Interviewer: The target is a bacterial BrnT family toxin: MPLTFEWDANKARTNLAKHGIGFEEASTVFGDNLSLTILDPLHSEMEDRFVTIGTSHRGKLLVVVHTERGENMRIISARPARRREQKSYEEKTSEIQ

The starting nanobody, numbered sequentially along its chain, is: EVQLVESGGGVVQPGGSLRLSCAASGFTFRYYDMYWYRQAAGIERELIASIGVVTPRLYVDSVKGRFTISRDNSENTMYLQMNSLRAEDTGLYYCAAGRVSTGDFGRRSPDYWGQGTLVTVSS

The two are predicted to dock like this:
């Protein structure tokens, strides 16, 4: 079943200016078969947030914060992975494949 | 009490199809990565497919293109659609669940297991 995405346009623009990552590219992280998802450590009482680390279609390792919005996935923010996160991803994905 | 109950196993001819279900209770289903394992006689239980809290769906090479894992969070149920079945797919199929981590990335061993449903592919 294909994923459908949504986001706030102003947050997408701010995210691009701040982190250099467009939300269109961020959405391609969910096509990475080796992506890893965790529950956001700061739970929202009104909605659950998740954090997914994965490789975009441009080959960049990204960390994407997202939540479920009806049938859509709402992208909240996206940034390049930090060094520690990249090491974690590489270690975990080498164990899988 | 946590329960994972598999169903849908049976006897089928090569090339046939089966749909397995795993009904879950006793935990918050949407926080769990879900897994299908299978065990053939004399072999260790092997992971064959997984579905995360969100995508992706992962498959071992031997089942890619033939099996489809899915989940329905509103029904607390995971499924495995098995098409183009082969004799080597014969085995006991287990549902398993592992809670997603908080605070660090990683695949974890399943926390819970079902008792299995038998799939026999024979001519």
């Amino acid at each position: 079943m294909p994923l459908t995405f949504e986001w706030d346009a102003n947050k997408a623009r701010t995210n691009l200016a701040k982190h250099g990552i467009g939300f269109e590219e961020a959405s391609t992280v969910f096509g990475d078969n080796l992506s890893l998802t965790i529950l956001d450590p700061l739970h929202s009482e009104m909605e659950d947030r998740f954090v997914t680390i994965g490789t975009s279609h441009r080959g960049k390792l990204l960390v994407v914060v997202h939540t479920e919005r009806g049938e859509n996935m709402r992208i909240i923010s996206a940034r390049p992975a930090r060094r520690r996160e990249q090491k974690s991803y590489e270690e975990k994905t080498s164990e899988i494949q | 009490e946590v329960q994972l109950v598999e169903s849908g196993g049976g006897v089928v001819q090569p090339g046939g199809s089966l749909r397995l279900s795993c009904a879950a209770s006793g935990f918050t289903f949407r926080y769990y990565d879900m897994y299908w394992y299978r065990q053939a006689a004399g072999i260790e239980r092997e992971l064959i497919a997984s579905i995360g809290v969100v995508t992706p769906r992962l498959y071992v090479d031997s089942v890619k293109g033939r099996f489809t894992i899915s989940r329905d969070n509103s029904e607390n149920t995971m499924y495995l659609q098995m098409n183009s079945l082969r004799a080597e797919d014969t085995g006991l199929y287990y549902c398993a669940a592992g809670r997603v981590s908080t605070g660090d990335f990683g695949r974890r061993s399943p926390d819970y297991w079902g008792q299995g449903t038998l799939v026999t592919v024979s001519s």

Designer: All structures and outcomes here come from computational predictions rather than measurements.

Interviewer: If we change the binder's Tyr31 to Thr in CDR1 and Arg107 to Tyr in CDR3, should we expect improvement?

Designer: No, expect a decline. Neither this design nor the starting one is placed reliably on the target, so contacts cannot explain it. The starting sequence remains the baseline.

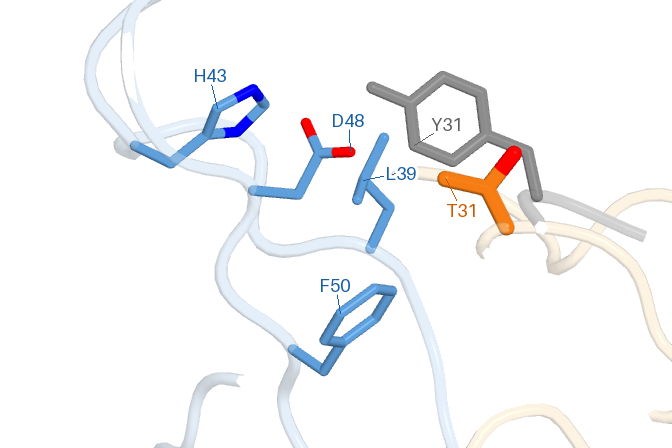
Binder Tyr31 to Thr, old side chain gray and new orange, with target Leu39, Asp48 and Phe50 in blue. In every panel, a dashed line is a polar contact in that particular model; the description keeps to bonds found in a majority of the models.

Interviewer: What does Pro56 to Asn, in CDR2 of this still unplaced binder, do to the predicted strength of the complex?

Designer: It greatly strengthens the predicted complex and becomes the baseline. The binder now has a well-defined position, with its Asn56 resting against target Asn33 and hydrogen bonding to the backbone of target Ser35. The amide probably supplies a polar anchor that proline cannot.

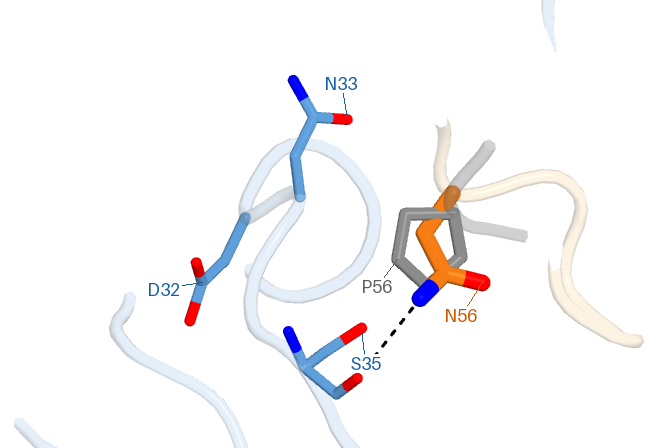
Binder Pro56 to Asn, with target Asp32, Asn33 and Ser35.

Interviewer: Claim: changing that Asn56 to Ile, beside target Asn33 and Ser35, makes a better predicted binder. Agree or disagree?

Designer: Disagree; predicted binding is far worse, and the placement becomes uncertain again. Isoleucine's side chain cannot hydrogen bond, which supports the idea of a polar anchor.

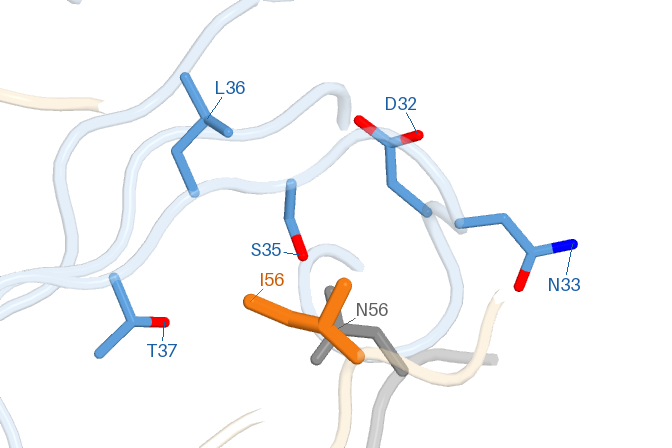
Binder Asn56 to Ile, with target Asn33, Ser35 and Thr37.

Interviewer: Binder Val54 touches target Phe30, Thr37 and Met73, while binder Arg57 hydrogen bonds through its backbone to target Asn33. Is Val54 to His with Arg57 to Leu a predicted gain-of-binding variant?

Designer: No, it is predicted to lose heavily, with no dependable docking. Histidine may fit poorly in valine's largely nonpolar site, but either substitution could be responsible.

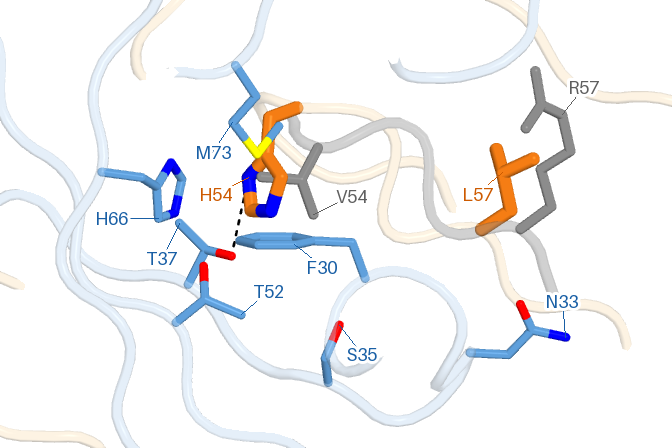
Binder Val54 to His and Arg57 to Leu, with target Phe30, Asn33, Thr37 and Met73.

Interviewer: Binder Tyr31 lies against target Leu39, Asp48 and Phe50, hydrogen bonding to the aspartate. Binder Phe105 meets target Leu36, Ile38, Val51 and Ile53. Does Tyr31 to Trp with Phe105 to Leu improve modelled binding, or is it a liability?

Designer: It's a severe predicted liability, leaving no trustworthy placement. Tryptophan lacks tyrosine's hydroxyl, and leucine may underfill the hydrophobic patch, though their effects cannot be separated.

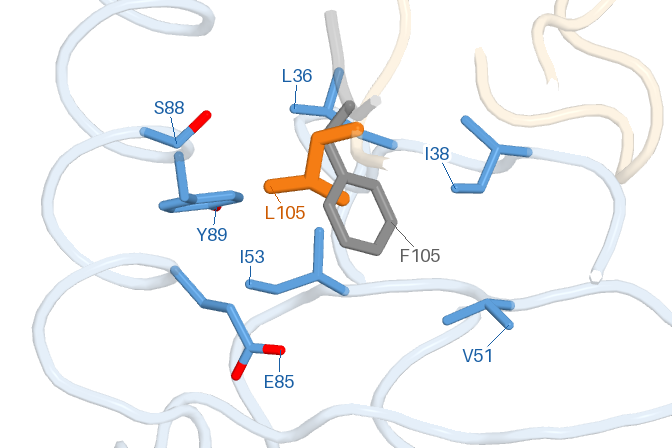
Binder Phe105 to Leu, with target Leu36, Ile38, Val51 and Ile53.

Interviewer: Is weaker binding expected from binder Val54 to Ser, beside target Phe30, Thr37 and Met73?

Designer: Yes, weaker binding is predicted. Serine keeps target Phe30 and hydrogen bonds to Thr37, but loses Met73. The new bond apparently does not repay the lost nonpolar packing.

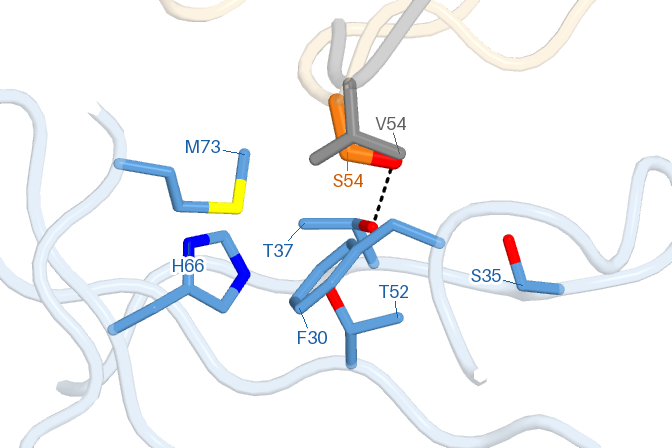
Binder Val54 to Ser, with target Phe30, Thr37 and Met73.

Interviewer: In CDR3, Val100 touches target Ile38 and Leu39, while binder Ser109 has no lasting contact. With Val100 to Leu and Ser109 to Gly, should we expect improvement?

Designer: Yes, improvement is expected, and both join the baseline. Leucine keeps valine's partners and adds target Thr37 and Phe50, while glycine remains unengaged. Leucine's longer reach is a plausible cause, though neither substitution is tested alone.

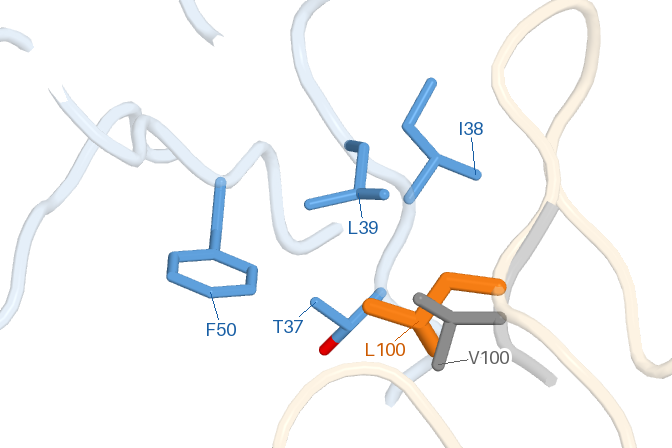
Binder Val100 to Leu, with target Thr37, Ile38, Leu39 and Phe50.

Interviewer: Binder Arg57 bonds to target Asn33 through its backbone. What does Arg57 to Leu alone do to the complex?

Designer: It weakens the modelled complex sharply. Leucine only grazes target Asn33, and binder Asn56 and Leu58 also stop packing against that residue. Although the lost bond comes from the backbone, arginine's side chain may help hold the loop in shape.

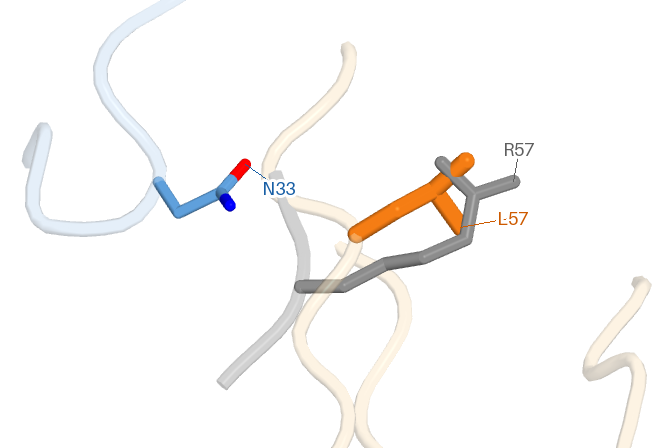
Binder Arg57 to Leu, with target Asn33.

Interviewer: Binder Arg30 in CDR1 forms a salt bridge with target Asp48, and Tyr59 in CDR2 has no persistent contact. Claim: Arg30 to Leu with Tyr59 to Leu is expected to bind better. Agree or disagree?

Designer: Disagree; it is predicted to bind far worse. Binder Leu30 reaches target Phe50 and Glu68, but the salt bridge disappears, as does binder Arg57's backbone bond. Losing the charge pair could matter, and so could binder Leu59, despite making no stable contact.

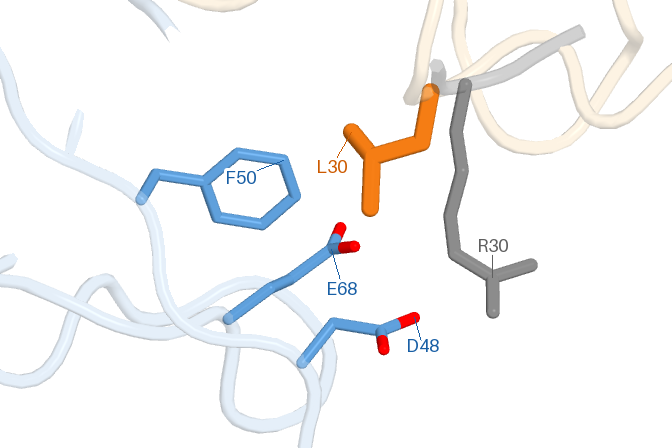
Binder Arg30 to Leu, with target Asp48, Phe50 and Glu68.

Interviewer: Gly106 in CDR3 just brushes target Leu36 and Lys92, and binder Arg57 bonds to target Asn33. Should Arg57 to Asn with Gly106 to Trp be considered a gain?

Designer: No, a large loss of binding is predicted, and the binder's position is unresolved. Tryptophan may crowd the target, but replacing the arginine could suffice.

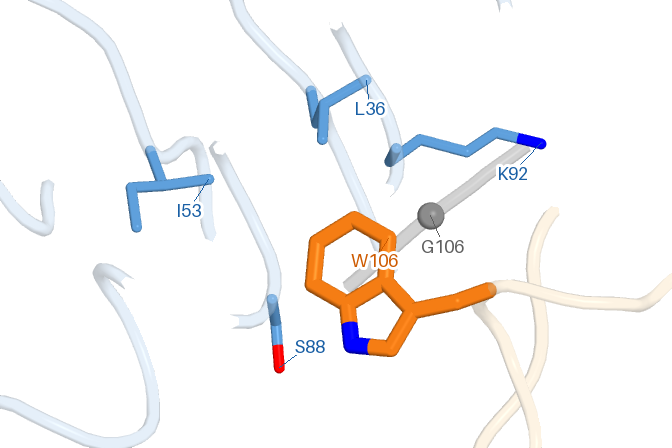
Binder Gly106 to Trp, with target Leu36, Ile53, Ser88 and Lys92.

Interviewer: Binder Leu100 contacts target Thr37, Ile38, Leu39 and Phe50. Does Leu100 to Phe, with binder Arg57 to Thr beside target Asn33, improve computed binding, or is it a liability?

Designer: It's a predicted liability. Threonine scarcely reaches target Asn33, and phenylalanine sits against target Leu36, Ile38 and Lys92. Binder Ser101 loses its backbone bond to target Leu39, suggesting that the ring displaces CDR3, though both substitutions may contribute.

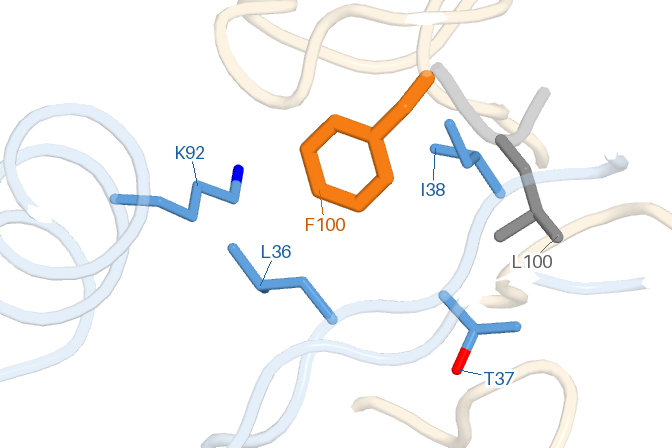
Binder Leu100 to Phe, the old binder overlaid on the new pose, with target Leu36, Thr37, Ile38 and Lys92.

Interviewer: Binder Tyr59 has no regular target partner. Is weaker binding predicted for Tyr59 to Ile?

Designer: Yes, much weaker binding is expected. Isoleucine has no partner either, yet contacts shift elsewhere, and binder Arg57 and Leu58 lose their hold on target Asn33. Tyrosine may support CDR2 from outside the interface.

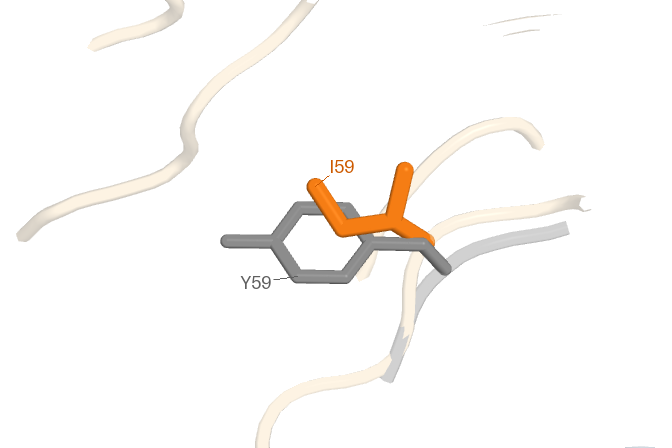
Binder Tyr59 to Ile, with no target residue near enough to show.

Interviewer: Binder Arg57 bonds to target Asn33, and binder Phe105 covers target Leu36, Ile38, Val51 and Ile53. If we introduce Arg57 to Tyr and Phe105 to Gln, should we expect improvement?

Designer: No, expect a steep decline. Tyrosine touches target Asn33 without the bond, and glutamine leaves the hydrophobic patch, probably being too polar for it. Either loss could matter, and a new salt bridge from binder Asp104 to target Arg84 does not compensate.

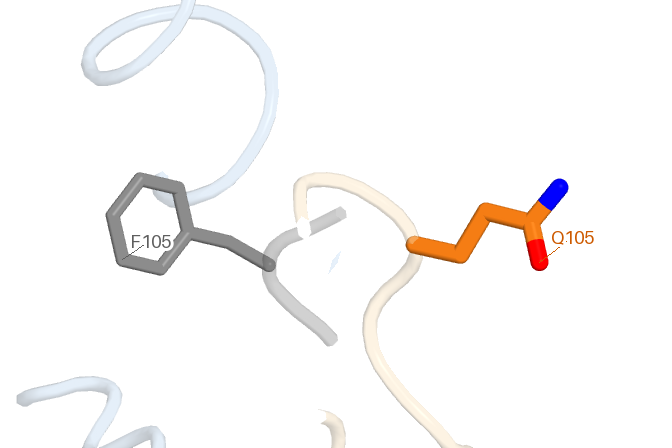
Binder Phe105 to Gln, the old binder overlaid on the new pose, with no target residue near enough to show.

Interviewer: Binder Ser101 pairs backbone to backbone with target Leu39. What does Ser101 to Ala, with binder Phe105 to Trp on that hydrophobic patch, do to the complex?

Designer: Nothing notable to its predicted strength, so the baseline stays. Alanine preserves the backbone bond, and tryptophan keeps the patch while adding target Thr52, Val63 and Ser88. A larger aromatic seems tolerated, but more contact need not mean improvement.

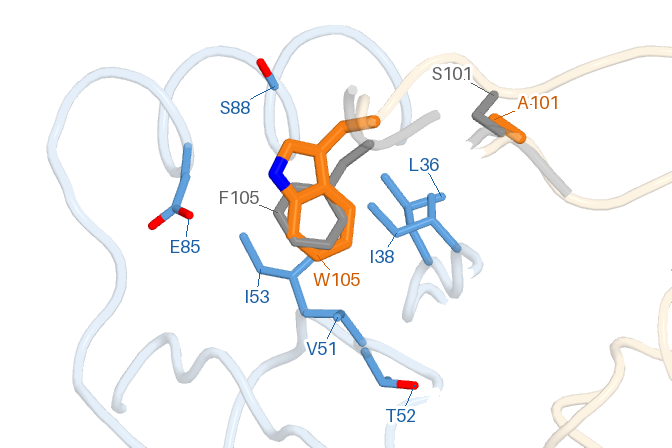
Binder Phe105 to Trp and Ser101 to Ala, with target Leu36, Ile38, Val51 and Ile53.

Interviewer: In CDR2, Val53 touches target Thr37, and binder Leu58 touches target Asn33, Leu34 and Ile96. Is Val53 to Ile with Leu58 to Arg expected to be a gain-of-binding variant?

Designer: No, it loses predicted binding. Isoleucine adds target Phe50, while arginine gives up target Asn33. A charge may sit poorly against the two remaining hydrophobic partners, but the cause is not isolated.

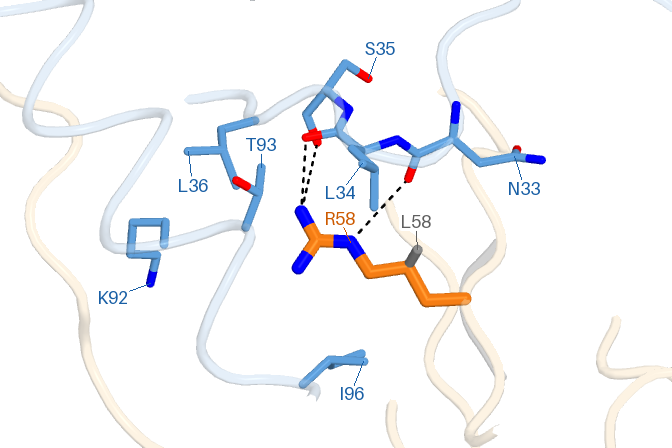
Binder Leu58 to Arg, with target Asn33, Leu34 and Ile96.

Interviewer: Binder Thr55 skims target Leu3, and binder Thr102 rests on target Leu39. Does Thr55 to Gly with Thr102 to Glu improve modelled binding, or is it a liability?

Designer: It improves predicted binding, and both enter the baseline. Glycine makes no lasting contact, glutamate keeps target Leu39, and binder Asn56 gains a hydrogen bond to the backbone of target Asn33. Glycine might let CDR2 settle, but the credit belongs to the pair.

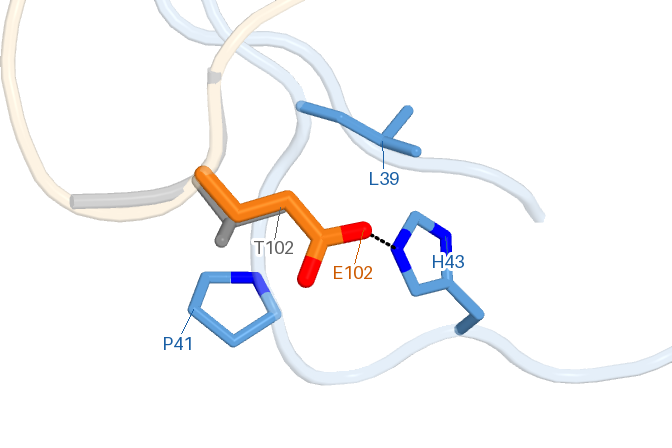
Binder Thr102 to Glu, with target Leu39, Pro41 and His43.

Interviewer: Binder Leu58 meets target Asn33, Leu34 and Ile96, and binder Ser101 bonds to target Leu39. Is weaker binding expected from Leu58 to Ile with Ser101 to Ile?

Designer: No, comparable binding is predicted, and neither is kept. Binder Ile58 retains only target Ile96, while binder Ile101 preserves the backbone bond. New contacts from binder Arg107 to target Ser35 and Leu36 may offset the loss.

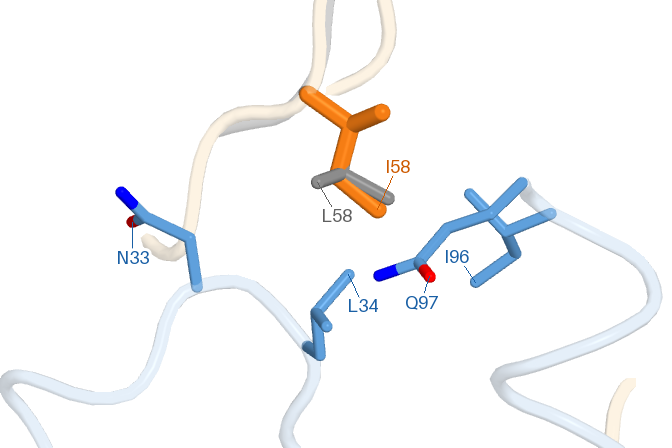
Binder Leu58 to Ile, with target Asn33, Leu34 and Ile96.

Interviewer: Binder Val54 now nestles against target Phe30 and Met73. If we introduce Val54 to Arg, should we expect improvement?

Designer: No, expect a major decline, with no reliable placement. A long, charged side chain probably cannot fit a site that suits compact, nonpolar valine.

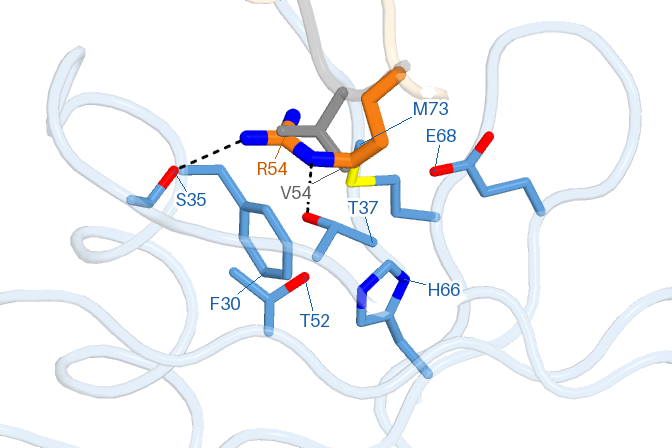
Binder Val54 to Arg, with target Phe30, Thr37 and Met73.

Interviewer: Binder Asn56 bonds to the target backbone at Asn33 and Ser35, and binder Arg57 also bonds to target Asn33. What do Asn56 to Tyr and Arg57 to Tyr do to the complex?

Designer: They weaken it greatly in the prediction. Binder Tyr56 only brushes target Phe30 and Ser35, and binder Tyr57 has no stable partner. Together they appear to dismantle the loop's hydrogen bonding to the target.

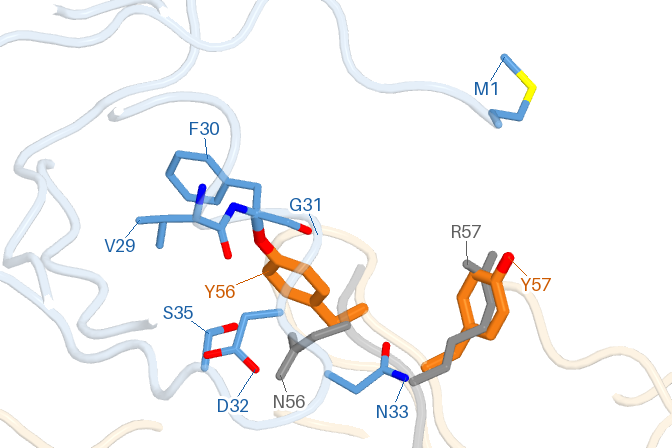
Binder Asn56 to Tyr and Arg57 to Tyr, with target Phe30, Asn33 and Ser35.

Interviewer: Which design comes out best overall?

Designer: The one carrying Thr55 to Gly, Pro56 to Asn, Val100 to Leu, Thr102 to Glu and Ser109 to Gly. It is predicted to bind far better than the start, with a confidently modelled interface: EVQLVESGGGVVQPGGSLRLSCAASGFTFRYYDMYWYRQAAGIERELIASIGVVGNRLYVDSVKGRFTISRDNSENTMYLQMNSLRAEDTGLYYCAAGRLSEGDFGRRGPDYWGQGTLVTVSS

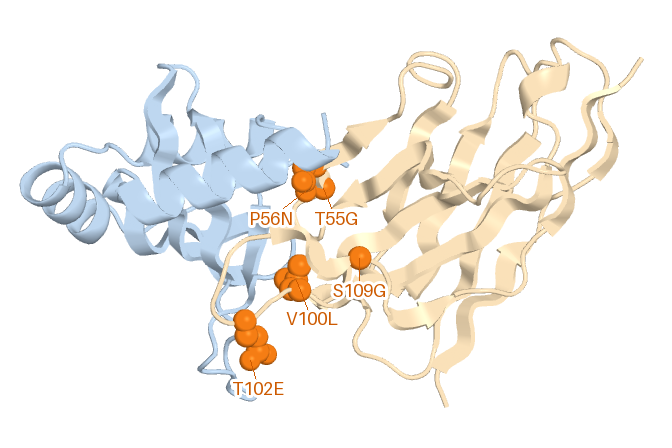
The final complex, target pale blue and binder pale orange, with side chains that differ from the start as orange spheres.

Interviewer: What does this target want from a binder?

Designer: The predictions favor hydrophobic packing alongside hydrogen bonds to the target backbone. In CDR2, the clearest preferences are Asn56, whose amide meets target Asn33 and Ser35, and compact, nonpolar Val54 against target Phe30 and Met73. Binder Arg57 and Tyr59 appear to support that loop, with binder Leu58 against target Leu34 and Ile96.

The evidence for the other loops comes from paired substitutions. It favors binder Leu100 along target Thr37, Ile38 and Leu39, and an aromatic at binder position 105 on target Leu36, Ile38, Val51 and Ile53. Binder position 101 bonds through its backbone and accepts Ser, Ala or Ile, while binder Glu102 rests on target Leu39. In CDR1, Arg30 and Tyr31 offer target Asp48 a positive charge and a hydrogen bond.

The predictions argue against polar or bulky residues at binder position 54, hydrophobic ones at 56, and replacing Arg57 or Tyr59 merely because their side chains seem to have no target partner.